# Tuning a nanobody against GrlR

GrlR is a negative regulator of the bacterial type III secretion system. The version used here comes from Alphaproteobacteria, and the sequence may cover just one domain.

Target sequence: MKSGLYRVHFQTPLGSGSGVVFASNGRLWGGDAGMYYVGTYSEEGNNLTADISIDRHTSNAGVTSVFGADQVTIKINGQVDGDNVKASGTSPQAPGITFSAVMSFISE

The binder was a nanobody of 116 residues, numbered here sequentially along the chain rather than by an antibody scheme.

Starting nanobody: QVQLQESGGGLVQAGGSLRLSCVASGRITDNIVMVWFRQAPGKERKFVAAIYREKTYYAESVKGRFTISRDNAKNTVHLQMNSLKPEDTAVYYCHSRNRLTGEGYWGKGTQVTVSS

Structure prediction before any mutation:
Amino acid sequence: MKSGLYRVHFQTPLGSGSGVVFASNGRLWGGDAGMYYVGTYSEEGNNLTADISIDRHTSNAGVTSVFGADQVTIKINGQVDGDNVKASGTSPQAPGITFSAVMSFISE
Amino acid sequence: QVQLQESGGGLVQAGGSLRLSCVASGRITDNIVMVWFRQAPGKERKFVAAIYREKTYYAESVKGRFTISRDNAKNTVHLQMNSLKPEDTAVYYCHSRNRLTGEGYWGKGTQVTVSS
Repeated sequence: MKSGLYRVHFQTPLGSGSGVVFASNGRLWGGDAGMYYVGTYSEEGNNLTADISIDRHTSNAGVTSVFGADQVTIKINGQVDGDNVKASGTSPQAPGITFSAVMSFISE
Repeated sequence: QVQLQESGGGLVQAGGSLRLSCVASGRITDNIVMVWFRQAPGKERKFVAAIYREKTYYAESVKGRFTISRDNAKNTVHLQMNSLKPEDTAVYYCHSRNRLTGEGYWGKGTQVTVSS
């Protein structure tokens, strides 16, 4: 997985969203209009695993995460294919909700 | 702005049933997902079930025991809870979310208590 900035598009049954993620040296940081993400990732071959914490950075009446909670942790499994990543995951705050995402490299 | 009103909670013995209702103040449009969450004392609010158009989703712990449904003519969503266990004791919250914009609203909650 190349170090750098990625566009991310993600979804659950509760809806979809888009944001950006910077990934480097097993760490990632990112966000969207209401939430920020921080986490760690590991690779083995083309297999990616990650643990991500998500929290609200800006109070907006009526805007909620795709998990329906303001503090969420997600366990991610993914596949790296060149500049692209496809991932899925789950969260203990929303058991039974499947998270999916695609990432595309933007820049170093 | 959407207002949500839950009803149907109460005290029930283990093995019993309850039916929760959530009435929305506005039309439940095609972009709206309706969700039930629950929160036990001292714990985080957790997903229970969701309905979006014809599709339903359930937490594993309630699958096969709970059924979510909706009545669009009445702007109402129901949660039929069967084979209740003490572990189901919680405040149950109705949640409405626009899948496109992320705009969401919460009801005030209804208490469900399951005694052994």

The site was built mostly from GrlR's loops. A turn carrying Pro13 and Leu14 joined two strands, with Gln11 and Thr12 on one side and Gly15 and Ser16 on the other. Nearby lay a loop from Ala61 to Gly68 and another carrying Pro95, Gly96 and Ile97.

At the start, the nanobody's Val33 and Val35 rested against target Leu14, while its CDR3 hydrogen-bonded to the turn and the Ala61 loop. Each variant was built on the best design so far, called the template. All structures, and all verdicts on whether binding rose or fell, were computed rather than measured.

## R99Y and G102L

A first note, on R99Y with G102L: predicted binding went down. Both mutations were in CDR3. Arg99 had hydrogen-bonded to the backbone of target Thr12, Pro13 and Ser16 and lain against Leu14 and Gly15, while Gly102 had made a backbone hydrogen bond with target Thr64. The variant could not be placed reliably on GrlR, so its new contacts were unknown. The template stayed.

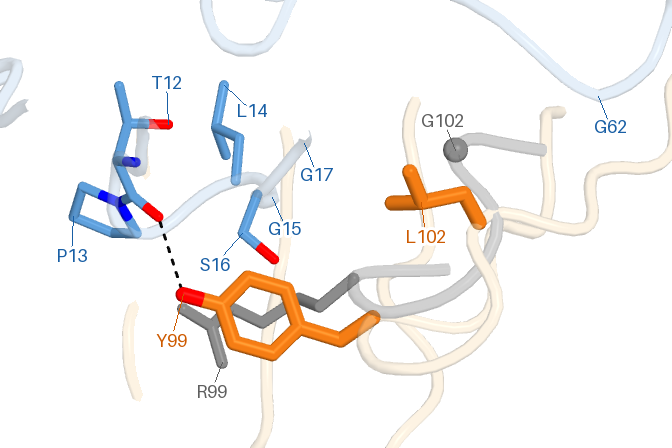
R99Y and G102L near target Thr12 to Gly17 and Gly62, with old side chains in gray, new ones in orange and target residues in blue. Each close-up shows one of several predicted models, with close polar atoms joined by dashes; a bond that most other predictions lack is treated as absent in the text.

## R99Y

With R99Y alone, predicted binding came out weaker than for the template, again without a dependable pose. In this background, then, the tyrosine was enough to cause a loss. Arginine is flexible and can donate hydrogen bonds to several carbonyls at once, which a rigid ring may have been unable to match here.

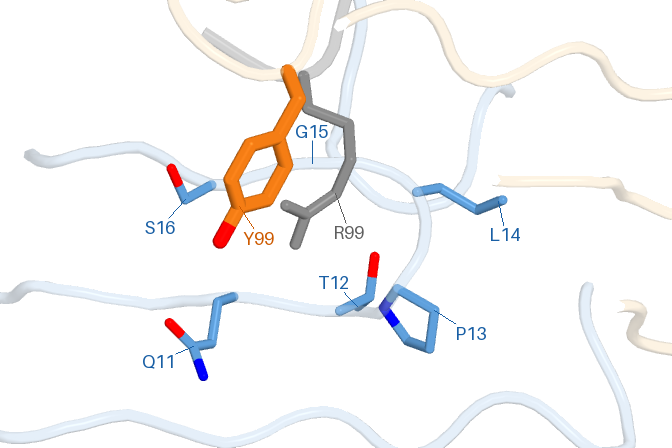
R99Y beside target residues Gln11 to Ser16.

## Y58S and E103L

Should Y58S and E103L be made together, the prediction ran, recognition of GrlR would improve. Position 58, in CDR2, was peripheral: tyrosine grazed target Gly96, and serine grazed Pro95 and Gly96. In CDR3, Leu103 lay against target Gly62 just as glutamate had, and Arg99 gained contact with target Pro13.

A leucine plausibly suits that glycine better than a carboxylate, which is costly to shield from water, but this variant did not separate the two mutations. Both were carried forward.

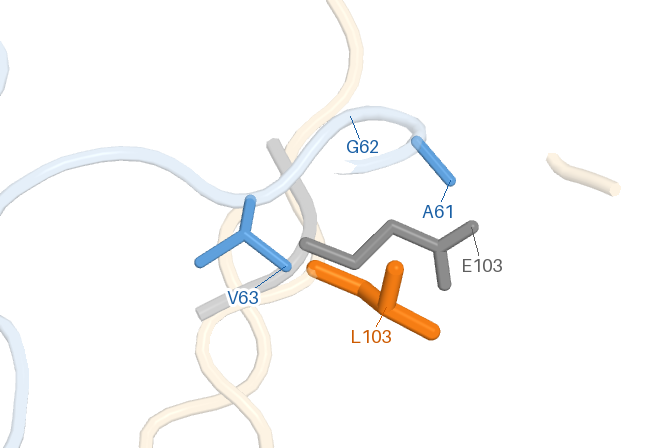
E103L beside target Ala61, Gly62 and Val63.

## R99V and G102P

The R99V, G102P variant showed greatly reduced predicted binding. No trustworthy pose emerged, and the template was kept. Valine cannot reproduce arginine's side-chain hydrogen bonds to the target's turn. Proline restricts the loop and lacks a backbone NH, which could have disturbed the pairing of position 102 with target Thr64. Either change might have been responsible.

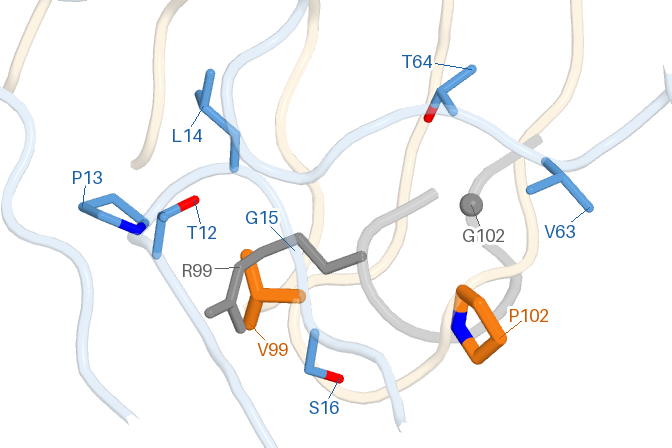
R99V and G102P near target Thr12 to Ser16, Val63 and Thr64.

## G102L

With G102L, the binder was predicted to hold the target more firmly. Glycine's backbone hydrogen bond with target Thr64 gave way to a leucine nestled against Gly15, Thr64, Ser65 and Val66. The side chain thus bridged the turn and the neighboring loop, and burying it there probably outweighed the lost bond.

The pose shifted too. The nanobody's Phe37 and Phe47 reached target Leu14, and its Lys46 reached Pro95. Meanwhile its Val33 left Leu14, Phe37 left Gly68 and His95 left Thr64. This variant became the template.

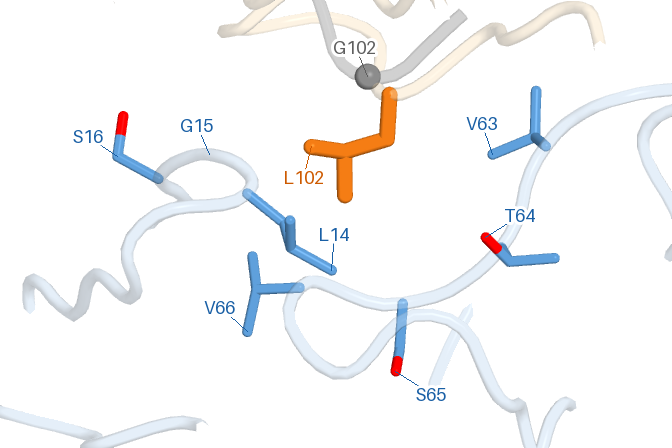
G102L between target Leu14 to Ser16 and Val63 to Val66.

## L102M

On L102M the note was that predicted binding fell. Methionine still touched target Gly15, Ser65 and Val66, but not Thr64. Elsewhere, the nanobody's Val33 regained Leu14, Phe37 and Lys46 lost their new contacts, and Arg99 traded a hydrogen bond to target Ser16 for one to the Thr12 backbone.

Being hydrophobic was apparently not enough: branched leucine may have filled this space better than the slimmer, floppier methionine. Leu102 stayed.

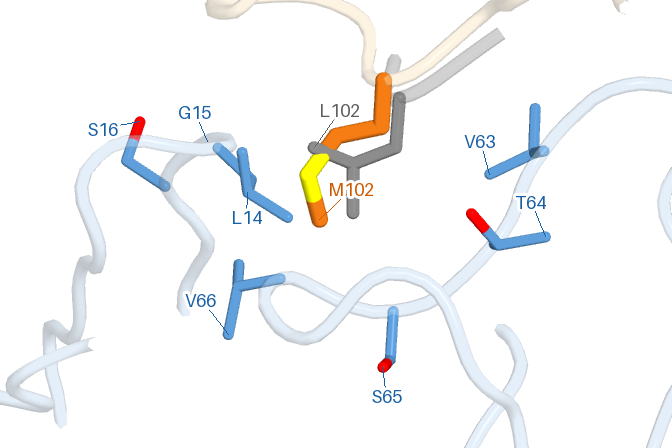
L102M between target Leu14 to Ser16 and Val63 to Val66.

## R99S

With R99S, computed binding came out far weaker than for the template. In the shifted pose, Arg99 had covered target Gly15 and hydrogen-bonded to Ser16, partly backbone to backbone. The serine variant yielded no convincing complex. Serine could in principle keep the backbone pairing, so the loss suggested that this position also needed a side chain large enough to lie along the turn.

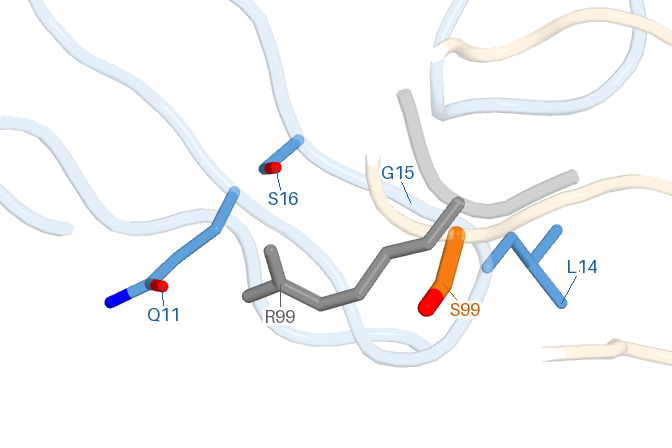
R99S near target Gln11, Leu14, Gly15 and Ser16.

## S58Y and R99Y

Making S58Y and R99Y together was predicted to improve recognition. Ser58 had no consistent contact, and the restored tyrosine only brushed target Gly96. Tyr99 kept the backbone pairing with target Ser16, hydrogen-bonded to the Thr12 backbone and spread across Pro13, Leu14, Gly15 and Ser16. Glycine leaves the main chain exposed, offering a good resting place for a flat ring.

The nanobody's Val33 returned to target Leu14, while Phe37 and Phe47 left it and Lys46 left Pro95. Both mutations entered the template. The contacts pointed to Tyr99, though its share was not isolated.

This design differed from the very first variant only by E103L. The same Tyr99 and Leu102 had fared poorly beside Glu103, so their value seemed to depend on the rest of the loop.

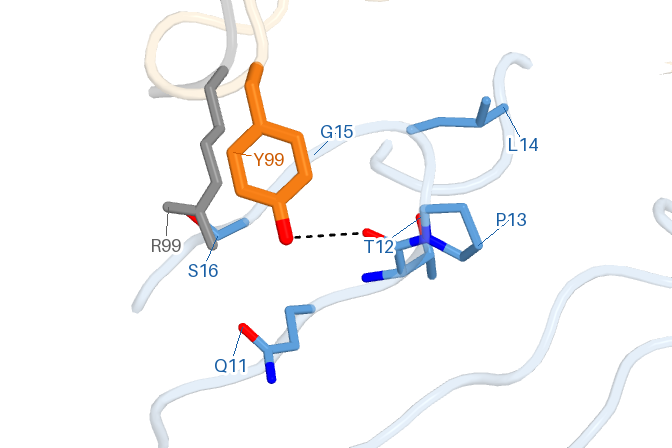
R99Y beside target residues Gln11 to Ser16.

## Y99R and L102K

The Y99R, L102K variant showed sharply reduced binding in the prediction. Arg99 touched only target Leu14 and Gly15, without tyrosine's hydrogen bonds. Lys102 hydrogen-bonded to target Thr64 through backbone atoms but gave up leucine's contacts with Gly15, Ser65 and Val66, as might be expected of a charged group that prefers water.

New contacts from the nanobody's Arg97 to target Val66 and from Trp106 to Gly68 did not compensate. Neither mutation was kept.

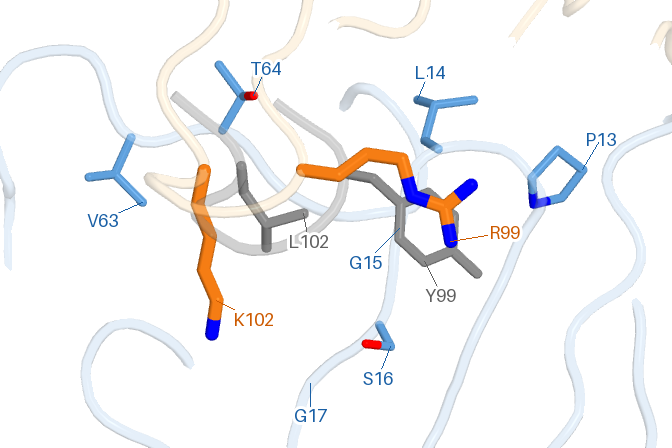
Y99R and L102K near target Pro13 to Gly17, Val63 and Thr64.

## L100D and L102Q

With L100D and L102Q, the binder was modelled as holding GrlR much less firmly. CDR3 position 100 only skimmed target Ser16, as either residue. Gln102 hydrogen-bonded to target Asp32 and the Thr64 backbone but lost leucine's packing. The nanobody's Leu103 also came away from target Val63, although Phe47 gained Leu14.

Polar bonds again appeared a poor exchange for leucine's fit, though the added charge at 100 could also have contributed. The template stayed.

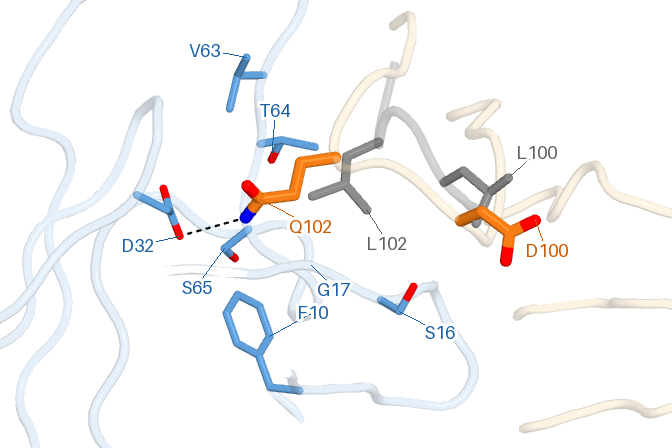
L100D and L102Q near target Phe10, Ser16, Gly17, Asp32 and Val63 to Ser65.

## R97Y and L102V

As for R97Y with L102V, predicted binding dropped steeply. The nanobody's Arg97, in CDR3, had tied two parts of the site together, hydrogen-bonding to the backbone of target Leu14, Thr64 and Ser65 and to the Thr64 side chain. Tyrosine's lone hydroxyl was unlikely to replace that network, and valine has less reach than leucine. With no reliable pose, these remained inferences.

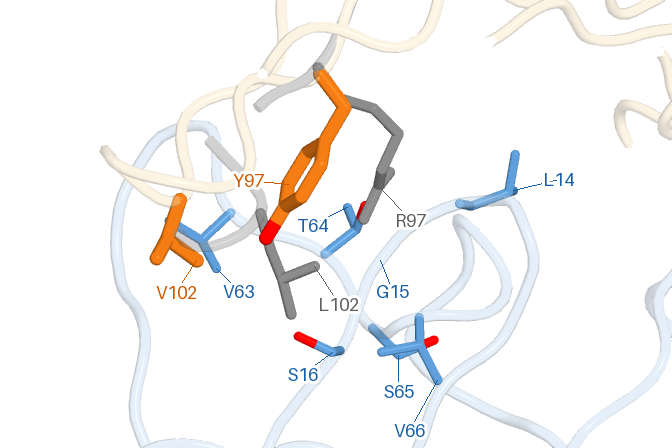
R97Y and L102V laid onto the template's pose, near target Leu14 to Ser16 and Val63 to Val66.

## Y52W and G104A

With Y52W and G104A, expected binding came out much weaker than for the template, and the complex could not be modelled with confidence. Tyr52, in CDR2, had only a glancing contact with target Pro13. Gly104, in CDR3, had paired backbone to backbone with target Gly62. Even a methyl group might disrupt so close an approach, but the bulkier tryptophan could not be ruled out.

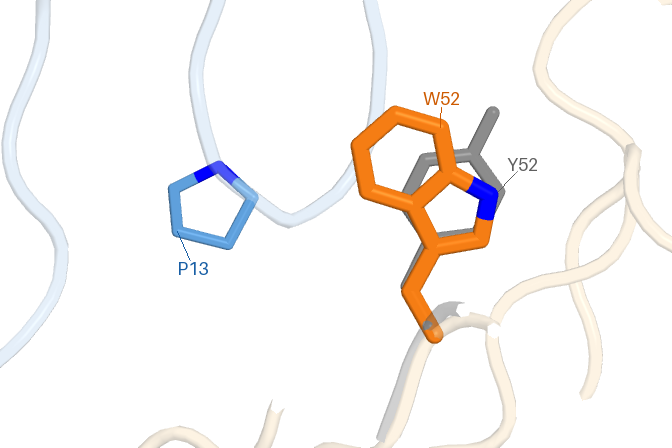
Y52W laid onto the template's pose, beside target Pro13.

## V33L and Y99R

Were V33L and Y99R made, recognition was predicted to deteriorate greatly. In CDR1, Leu33 touched target Leu14 as valine had. Arg99 hydrogen-bonded to the backbone of target Thr12, Pro13 and Ser16, but lost the ring's broad packing over the turn.

That lost coverage could have mattered, as could crowding by the larger Leu33. Arginine had served in earlier templates, so the contacts did not fully explain the size of the drop.

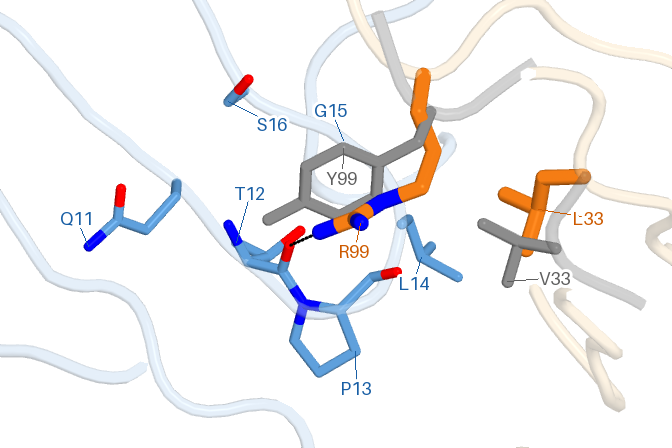
Y99R and V33L near target Gln11 to Ser16.

## V33I and Y99F

The V33I, Y99F variant showed far poorer predicted binding and no credible pose. Both changes were chemically small. Isoleucine added a carbon where valine had met target Leu14, and phenylalanine removed the hydroxyl that presumably bonded to the target's Thr12 backbone. A tight fit at 33, a need for that hydroxyl, or both could account for the result.

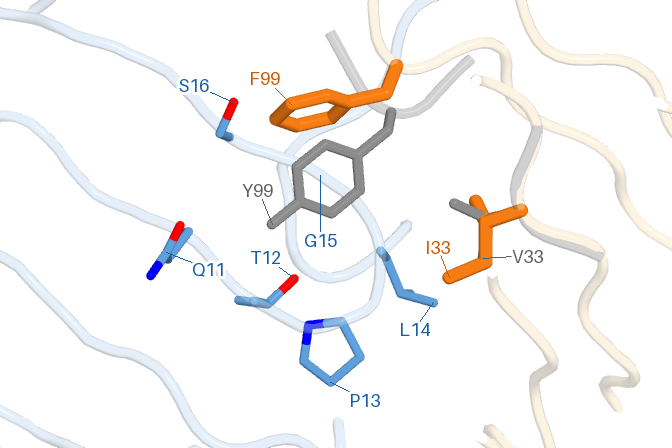
Y99F and V33I laid onto the template's pose, near target Gln11 to Ser16.

## R97L and L102G

With R97L and L102G, the binder was computed to grip the target far less firmly, and its placement was uncertain. Leucine at 97 could not offer arginine's side-chain hydrogen bonds to target Leu14, Thr64 and Ser65. Glycine at 102 removed the side chain that had rested on Gly15, Ser65 and Val66. Two links between the turn and the neighboring loop were probably lost at once.

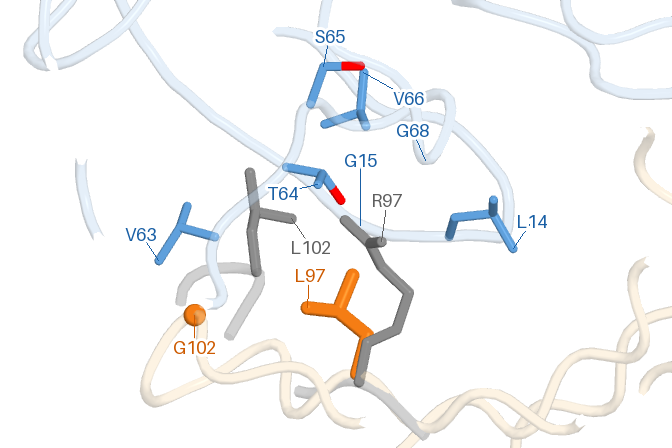
R97L and L102G laid onto the template's pose, near target Leu14, Gly15, Val63 to Val66 and Gly68.

## L102M and G104Y

The note on L102M with G104Y: predicted binding went a long way down. No dependable pose was found. Methionine at 102 had already cost something in an earlier template. The larger loss here suggested that a tyrosine at 104 also hurt, perhaps by leaving no room for the backbone bond with target Gly62.

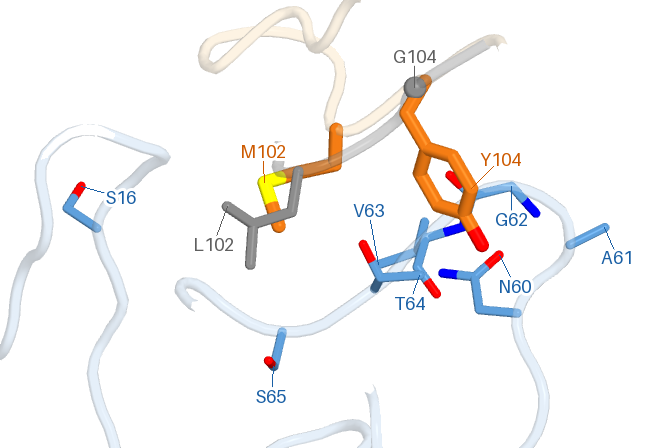
L102M and G104Y laid onto the template's pose, near target Ser16 and Asn60 to Ser65.

## Y57I and R97L

With Y57I and R97L, predicted binding came out far weaker than for the template, with no settled pose. Tyr57, in CDR2, had rested on target Pro13, a common pairing of aromatic ring and proline that isoleucine would imitate poorly. Arg97's hydrogen-bonding side chain was gone too. Every variant that replaced Arg97 fared badly, although each carried a second mutation.

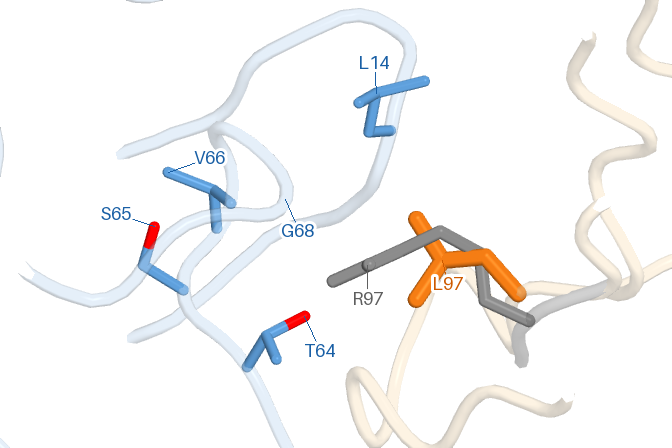
R97L laid onto the template's pose, near target Leu14, Thr64 to Val66 and Gly68.

## What GrlR wants from a binder

The best design was the template produced by S58Y and R99Y. It differed from the start by R99Y, G102L and E103L, was predicted to bind far better, and had a confidently modelled interface.

Final nanobody: QVQLQESGGGLVQAGGSLRLSCVASGRITDNIVMVWFRQAPGKERKFVAAIYREKTYYAESVKGRFTISRDNAKNTVHLQMNSLKPEDTAVYYCHSRNYLTLLGYWGKGTQVTVSS

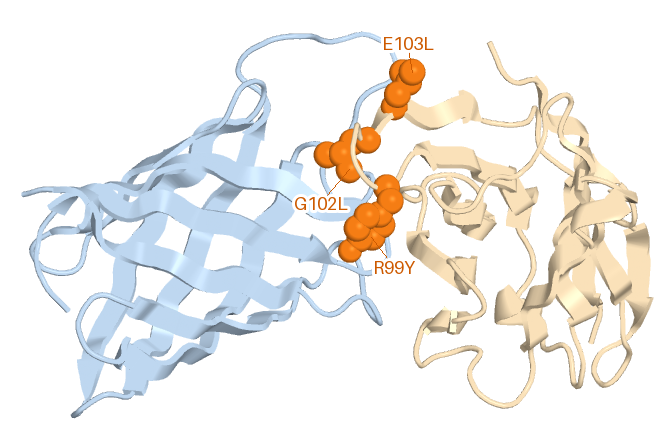
The final complex, with GrlR in pale blue, the nanobody in pale orange and side chains that differ from the start as orange spheres.

The predictions favored an interface carried by CDR3. Arg97 supplied hydrogen bonds to both the target's Leu14 turn and its Thr64 loop, and Leu102 filled the space between them. Tyr99 covered the turn and bonded to the backbone of target Thr12 and Ser16, but was favored only in a loop that also had Leu103, which lay against target Gly62 and Val63. Gly104 paired with the Gly62 backbone.

Nonpolar contacts surrounded this core: the nanobody's Val33 and Val35 on target Leu14, Tyr57 on Pro13 and Phe47 on Ile97.

The clearest things to avoid were a small side chain at 99 and methionine in place of Leu102. On the less direct evidence of paired mutations, the predictions also disfavored polar or charged residues at 102, larger residues at 33, any side chain at 104 and the loss of Arg97.